Researcher: The target is a DUF6318 domain-containing protein from Arthrobacter, possibly just one domain of it.

Its sequence is: MPKDASLKSQQGLEAFIPYWFETVSYAYETGDLEKIKSITSPECALCNAVFEDISSWTVEERWIVGGKLQVTKIEDRYVQTTSGGYAPYIFFSQEPLSYYSSGSLEGESDGIAEPTLWIPEVHYRAGAWHMVDLARPEGAKE

The starting minibinder, 63 residues long, is: GKKTYLHFLGSERRAYDFLRFIVYDILKENGVDDPTLELIDKYVPVLKKFLKDNGYVLVVTKQ

Computed backbone of the complex, before any changes:
């Protein structure tokens, strides 16, 4: 973890965000959820869905290739939410994923090809930043 | 008349904070360089009424 990511400041938050996404990428590559779960609240429903996807696949002789997450933009006002955390606007993309079992390709996902807006909620707890929630506006419908 | 549905993936609280940040941005664009949370919260109901009066319906979806 970058040294700046432990600071209780705007700079710390903006260093934590790319680190969090890099740590999710590590979890995809290795199937090891220990690091990412240590910086993520169990309250984060979308995070939990990702962790379940990884853990449900990476049992026995199964692994995932790809899925690297890249944060391409951060728009951070550093203004507290109603729950006392921070909600920077982030744009990230994700490379395609390939799901393998015993060396055979069993499935694929396109990932997120175009950088899209996501709105995390991040709290500073016990001397460290934690991802607490992921939300986003999805668009307008008639 | 015709309604436009604005979908927000998250929670009612997160959707409220999203409206707060829209108000923040509007205030900044209109010359308020450091809007206080108190001022922001004063104008969230105004934004909500504007959206409703113009046929926008906010729909919150939880995963």

Where does it sit?

Modeller: Its first strand pairs with the target's backbone between Arg136 and Lys141. Its first helix lies against the target's loop from Arg77 to Ala87 and the neighbouring strands. Every structure and outcome here is computed, with no experimental check.

Researcher: Call the best design so far the template. Is tryptophan in place of Phe18 bad news for binding?

Modeller: No, good news: predicted binding rises, and this becomes the template. On the first helix, phenylalanine touches the target's Tyr89, Ile119 and Pro137. Tryptophan keeps only the latter two, but its broader ring may cover that hydrophobic patch better.

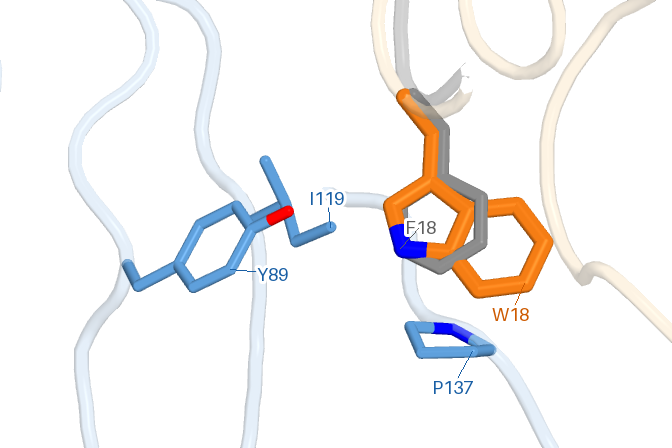
Tryptophan (orange) in place of Phe18 (gray), with target Tyr89, Ile119 and Pro137 in blue. In every panel, a dashed line is a polar contact in that particular model; some don't hold up in repeat predictions, and the text doesn't count them.

Researcher: I'm deciding whether to order methionine in place of Arg14. Better or worse?

Modeller: Neither; predicted binding is about the same, so the template stays. This helix position gives up backbone hydrogen bonds to the target and salt bridges to its Glu121 and Asp133. Methionine rests against target Asp133, Leu134 and Ala135, which may compensate.

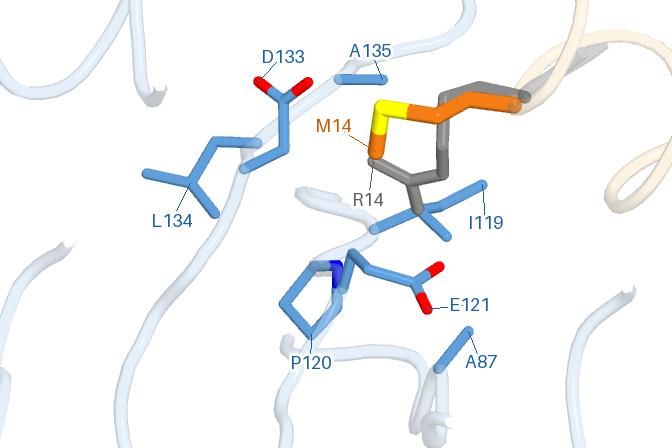
Methionine in place of Arg14, with target Glu121, Asp133, Leu134 and Ala135.

Researcher: With valine in place of Leu9, would the binder lose grip?

Modeller: No, its modelled grip stays about the same, and the change isn't kept. This strand residue still bonds to the backbone of target Arg136 and touches Glu138. Losing contact with target Trp118 seems to cost little.

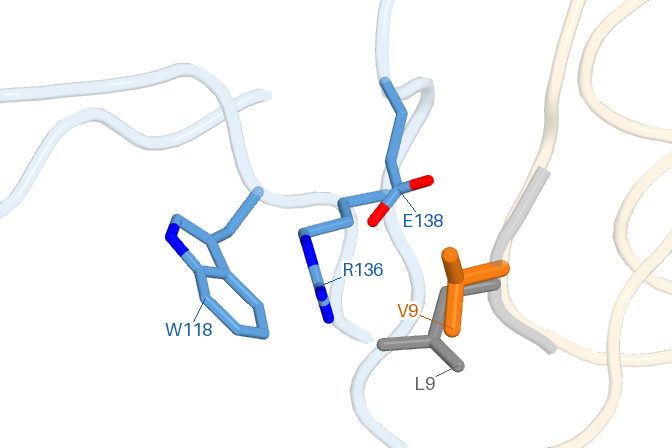
Valine in place of Leu9, with target Trp118, Arg136 and Glu138.

Researcher: Is phenylalanine in place of Leu37 predicted to bind more strongly?

Modeller: No, it appears comparable, so leucine stays. From the second helix, the ring keeps target Val79 and reaches Gln80, but binder Arg20 loses its hydrogen bond there. The two effects may cancel.

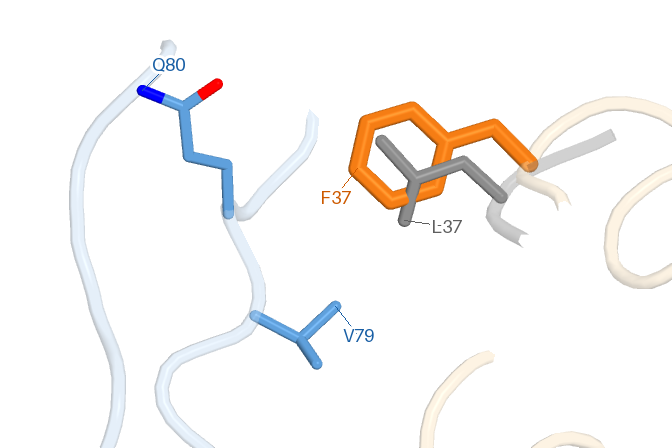
Phenylalanine in place of Leu37, with target Val79 and Gln80.

Researcher: Is asparagine in place of Asp17 bad news?

Modeller: Yes, predicted binding suffers badly, and the binder can't be placed reliably. On the first helix, aspartate hydrogen-bonds to both the backbone and side chain of target Thr82. Asparagine removes a negative charge near target Glu121, but is a poorer hydrogen-bond acceptor, which probably matters more.

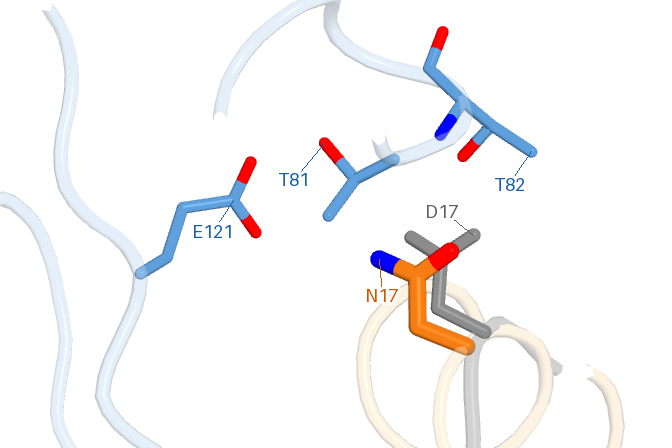
Asparagine in place of Asp17, laid onto the template's pose, with target Thr81, Thr82 and Glu121.

Researcher: Would phenylalanine in place of Leu9, with tryptophan in place of Asp17, be a better or worse order?

Modeller: Far worse; predicted binding collapses, leaving no trustworthy arrangement to inspect. Tryptophan cannot reproduce aspartate's bonds to target Thr82, a plausible cause, though the strand change may contribute.

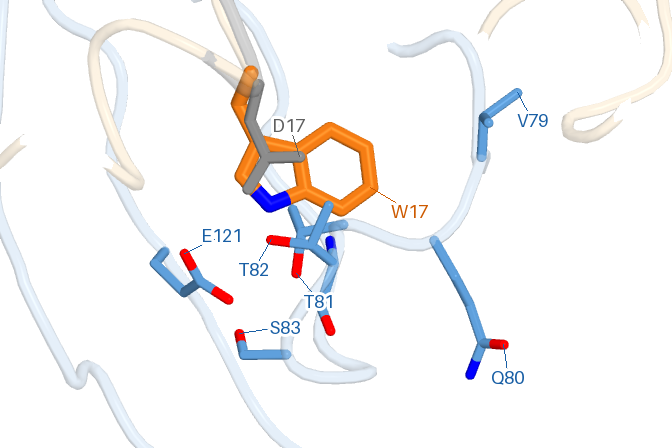
Tryptophan in place of Asp17, laid onto the template's pose, with target Thr81, Thr82 and Ser83.

Researcher: Would lysine in place of Arg20, plus phenylalanine in place of Tyr24, loosen the grip?

Modeller: Yes, the modelled grip loosens. Both sit on the first helix. Lysine keeps the hydrogen bond to target Gln80's backbone but loses contact with Thr82, while phenylalanine still lies against target Arg77 and Val79. Arginine's flat tip may fit the loop better, but neither change is isolated.

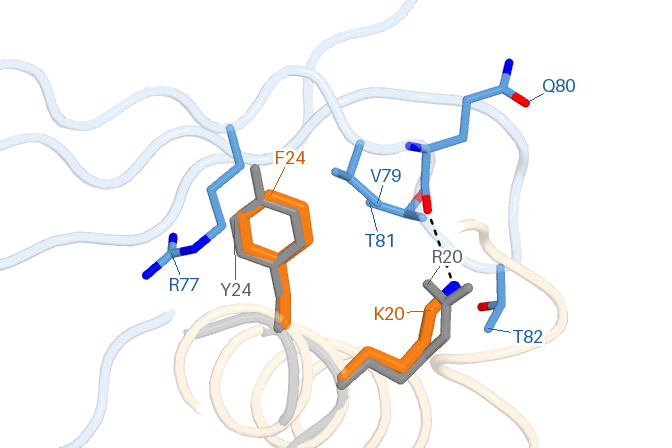
Lysine in place of Arg20 and phenylalanine in place of Tyr24, with target Arg77, Val79, Gln80 and Thr82.

Researcher: Is glutamate in place of His7 expected to bind more strongly?

Modeller: No, it is predicted to bind more weakly. This strand position gains a salt bridge to target Lys141 but loses its backbone bond to Gly139. It also puts negative charge beside target Glu138, which may disturb the strand pairing.

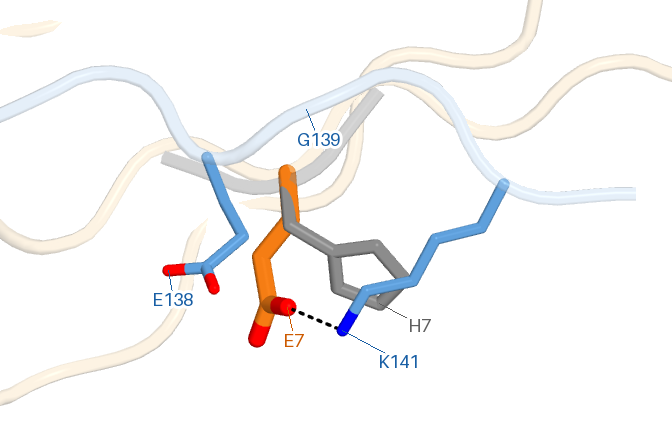
Glutamate in place of His7, with target Glu138, Gly139 and Lys141.

Researcher: Does leucine in place of Trp18 spell trouble?

Modeller: Yes, predicted binding suffers. Leucine touches target Tyr89 and Ile119, but both it and binder Phe8 lose target Pro137. The smaller side chain seems unable to span the patch.

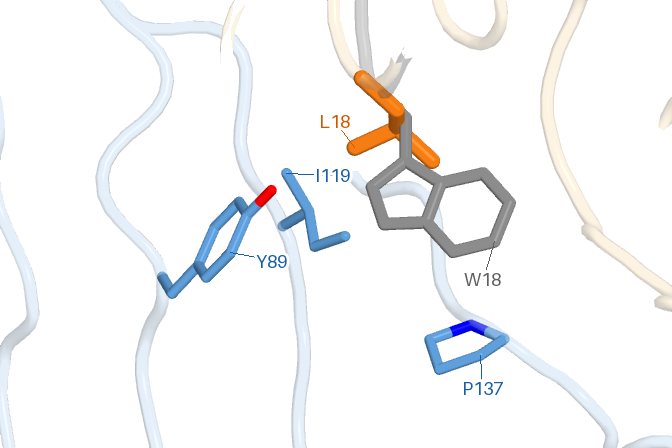
Leucine in place of Trp18, with target Tyr89, Ile119 and Pro137.

Researcher: Suppose I order methionine in place of Trp18 and serine in place of Arg20. Better or worse?

Modeller: Much worse; computed binding drops steeply, with no dependable placement. The design removes both the ring on target Ile119 and Pro137 and the long side chain reaching target Gln80. Either loss could be responsible.

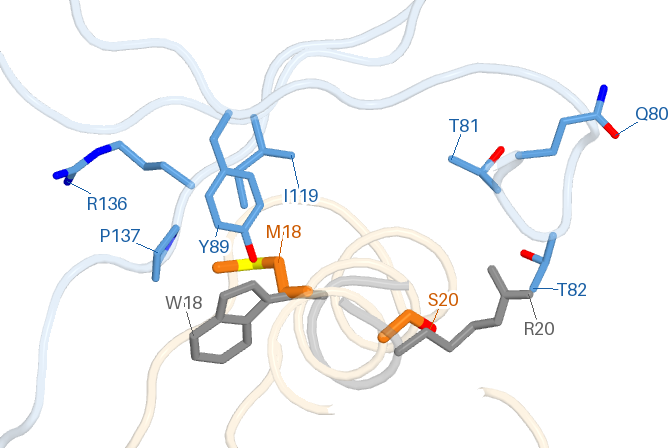
Methionine in place of Trp18 and serine in place of Arg20, laid onto the template's pose, with target Gln80, Ile119 and Pro137.

Researcher: Would isoleucine in place of Trp18 cost grip?

Modeller: Yes, the predicted grip loosens greatly, and the new contacts are too uncertain to read. Isoleucine lacks a broad ring, and its branching near the backbone suits helices less well, perhaps explaining why it fares worse than leucine.

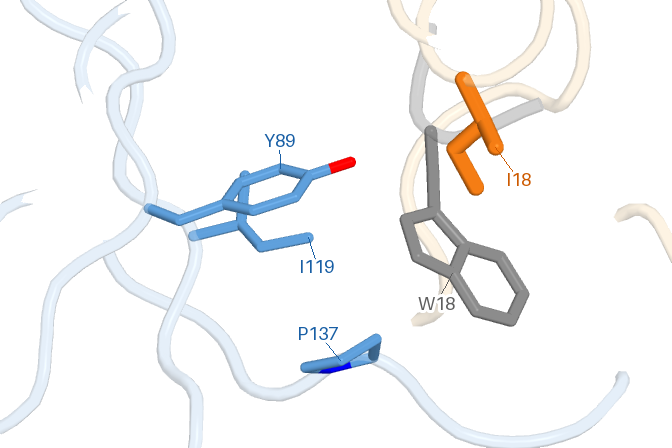
Isoleucine in place of Trp18, with target Tyr89, Ile119 and Pro137.

Researcher: Is lysine in place of Arg13, with methionine in place of Arg14, predicted to bind more strongly?

Modeller: Yes, it appears to, and both enter the template. These helix neighbours give up their salt bridges to target Glu121. Lysine only grazes target Thr82 and Ser83, while methionine nestles against target Pro120 and Asp133 through Ala135. Methionine alone was neutral, so lysine seems to help in its company, though the contacts don't show why.

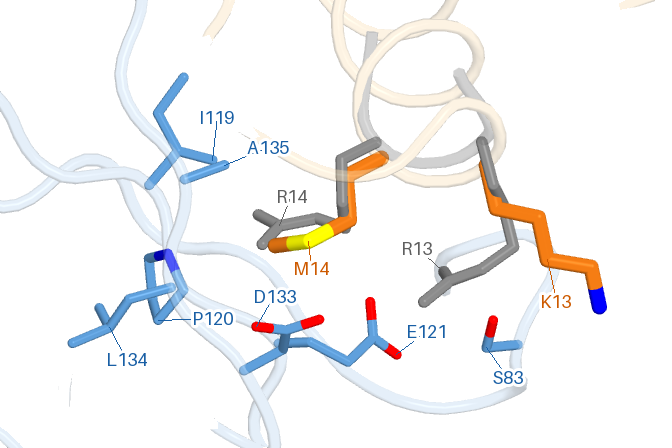
Lysine in place of Arg13 and methionine in place of Arg14, with target Ser83, Pro120, Glu121 and Asp133.

Researcher: Is valine in place of Met14, with arginine in place of Gln63, bad news?

Modeller: Yes, predicted binding suffers severely, and no credible complex emerges. Valine is probably too short to reach methionine's contacts. However, the binder's terminal Gln63, which touched target Leu46, changes too, so the blame can't be assigned.

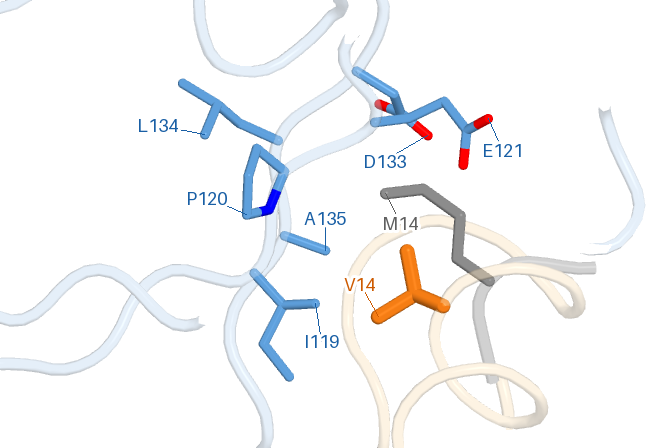
Valine in place of Met14, with target Pro120, Asp133, Leu134 and Ala135.

Researcher: What about ordering leucine in place of Phe21 and asparagine in place of Gln63: better or worse?

Modeller: Better; predicted binding improves, and both are carried forward. On the first helix, leucine keeps only target Tyr89, where phenylalanine also touched Arg77, Val79 and Ala87. Asparagine hydrogen-bonds to target Leu134's backbone. Binder Trp18 now touches and hydrogen-bonds to target Tyr89, perhaps because leucine leaves room, but neither change can take sole credit.

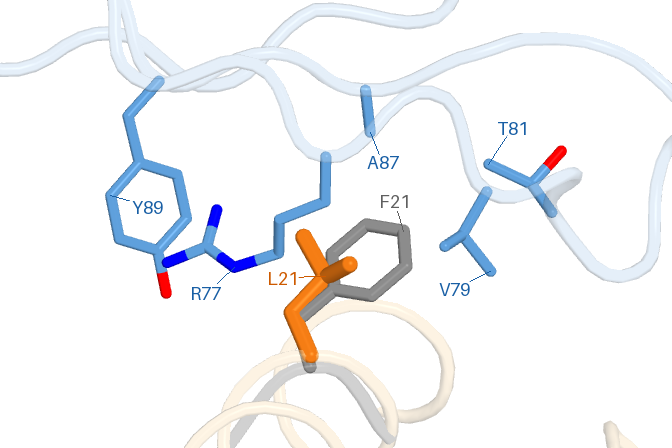
Leucine in place of Phe21, with target Arg77, Val79, Ala87 and Tyr89.

Researcher: Would glutamine in place of Leu21 lose grip?

Modeller: Yes, the modelled grip loosens, despite new hydrogen bonds to target Arg77 and the backbone of Ala87. Those may not repay the cost of taking an amide out of water. Binder Lys13 also loses touch with target Thr82 and Ser83.

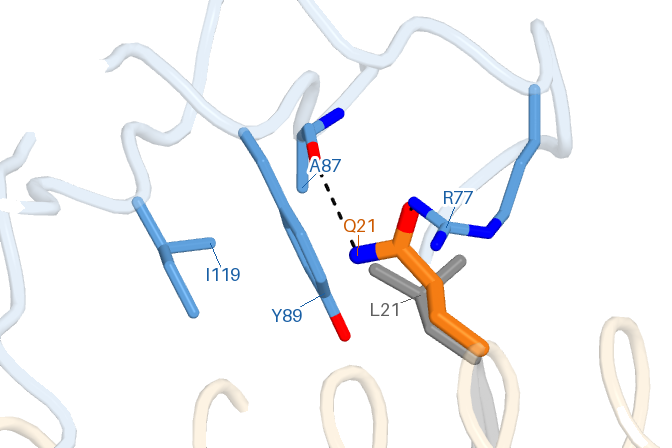
Glutamine in place of Leu21, with target Arg77, Ala87 and Tyr89.

Researcher: Is glutamate in place of Leu9, with lysine in place of Arg20, expected to bind more strongly?

Modeller: No, it is predicted to bind far more weakly. Glutamate forms a salt bridge with target Arg136 but sits near the like charge of Glu138. Lysine loses the bond to target Gln80 and merely brushes the loop. Both could contribute.

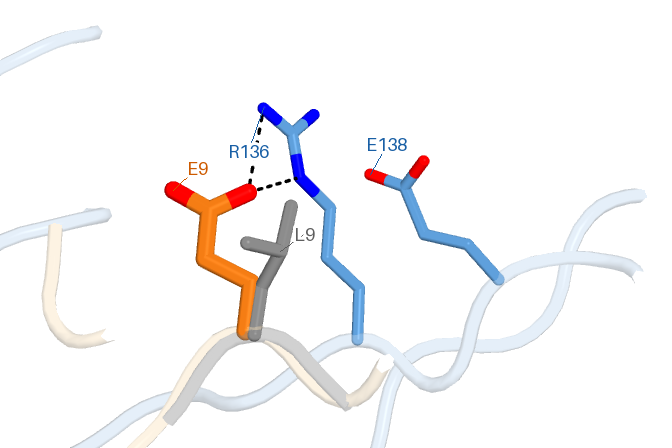
Glutamate in place of Leu9, with target Arg136 and Glu138.

Researcher: Is tyrosine in place of Lys13 bad news?

Modeller: Yes, predicted binding suffers. Tyrosine leaves target Thr82 and Ser83 to hydrogen-bond with Asp133, and binder His7 loses its backbone bond to target Gly139. The new bond apparently doesn't cover the losses.

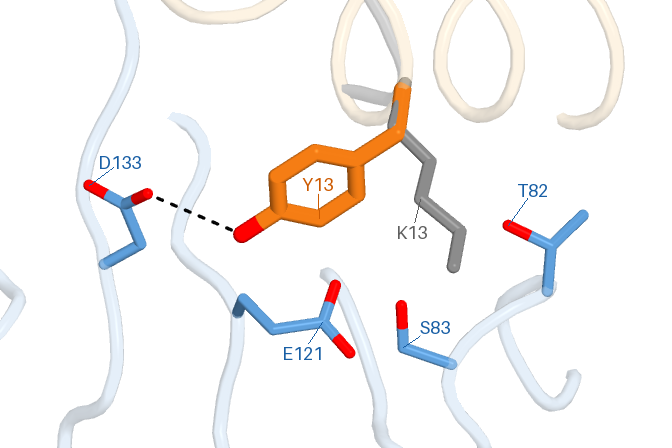
Tyrosine in place of Lys13, with target Thr82, Ser83 and Asp133.

Researcher: If I order arginine in place of Leu9, is that better or worse?

Modeller: Better; predicted binding improves, making this the template. Arginine keeps leucine's backbone bond and packing, and adds a salt bridge to target Glu138, which seems to outweigh repulsion from target Arg136. Binder Asn63 also gains a hydrogen bond to that Arg136.

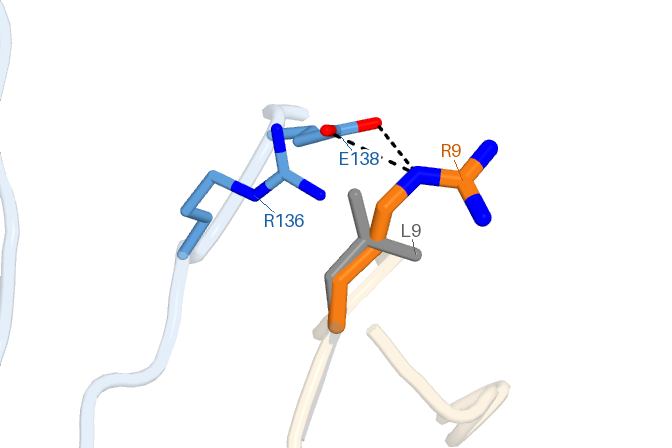
Arginine in place of Leu9, with target Arg136 and Glu138.

Researcher: Would threonine in place of Met14 loosen the grip?

Modeller: Yes, the predicted grip loosens. Threonine loses target Pro120 and Leu134 and scarcely reaches Asp133 and Ala135. Since arginine and methionine both serve here, length seems to matter.

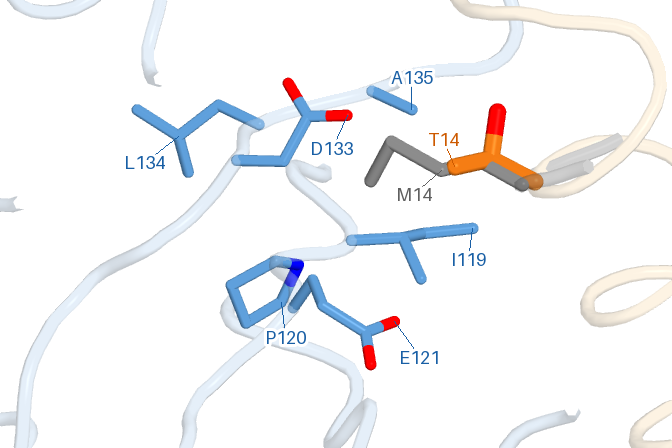
Threonine in place of Met14, with target Pro120, Asp133, Leu134 and Ala135.

Researcher: Which design comes out best overall?

Modeller: The one carrying Arg9, Lys13, Met14, Trp18, Leu21 and Asn63. It is predicted to bind far better than the starting design, with a confidently modelled interface.

Its sequence is: GKKTYLHFRGSEKMAYDWLRLIVYDILKENGVDDPTLELIDKYVPVLKKFLKDNGYVLVVTKN

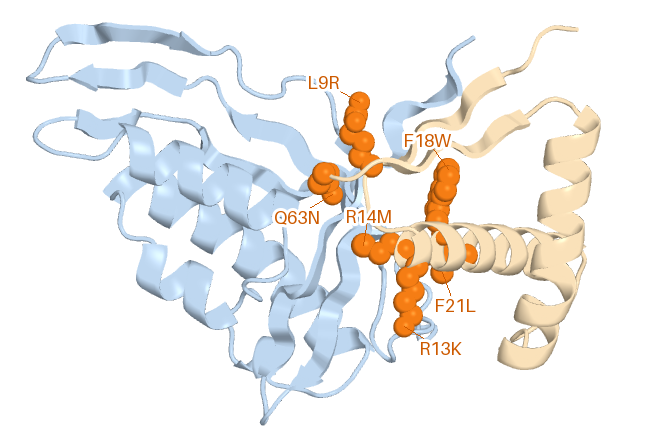
The final complex, with the target pale blue, the binder pale orange and side chains that differ from the start as orange spheres.

Researcher: So what does this target want from a binder?

Modeller: The predictions favor a strand whose positions 5, 7 and 9 pair with the target's backbone, with arginine at 9 facing target Glu138. On the binder's helix, they favor aspartate at 17 to bond with target Thr82, a large aromatic at 18 over target Tyr89, Ile119 and Pro137, a long side chain at 14 and a hydrophobic one at 21. Binder Lys13 and Arg20 along the target's loop, and Asn63 at the binder's end, are also favored, though mostly on evidence from paired changes.

They disfavor acidic residues near target Glu138, short branched side chains at binder position 14, aliphatic ones at 18, tyrosine at 13, and even a conservative amide at 17. An added hydrogen bond or salt bridge is no guarantee of better predicted binding when existing contacts are lost along the way.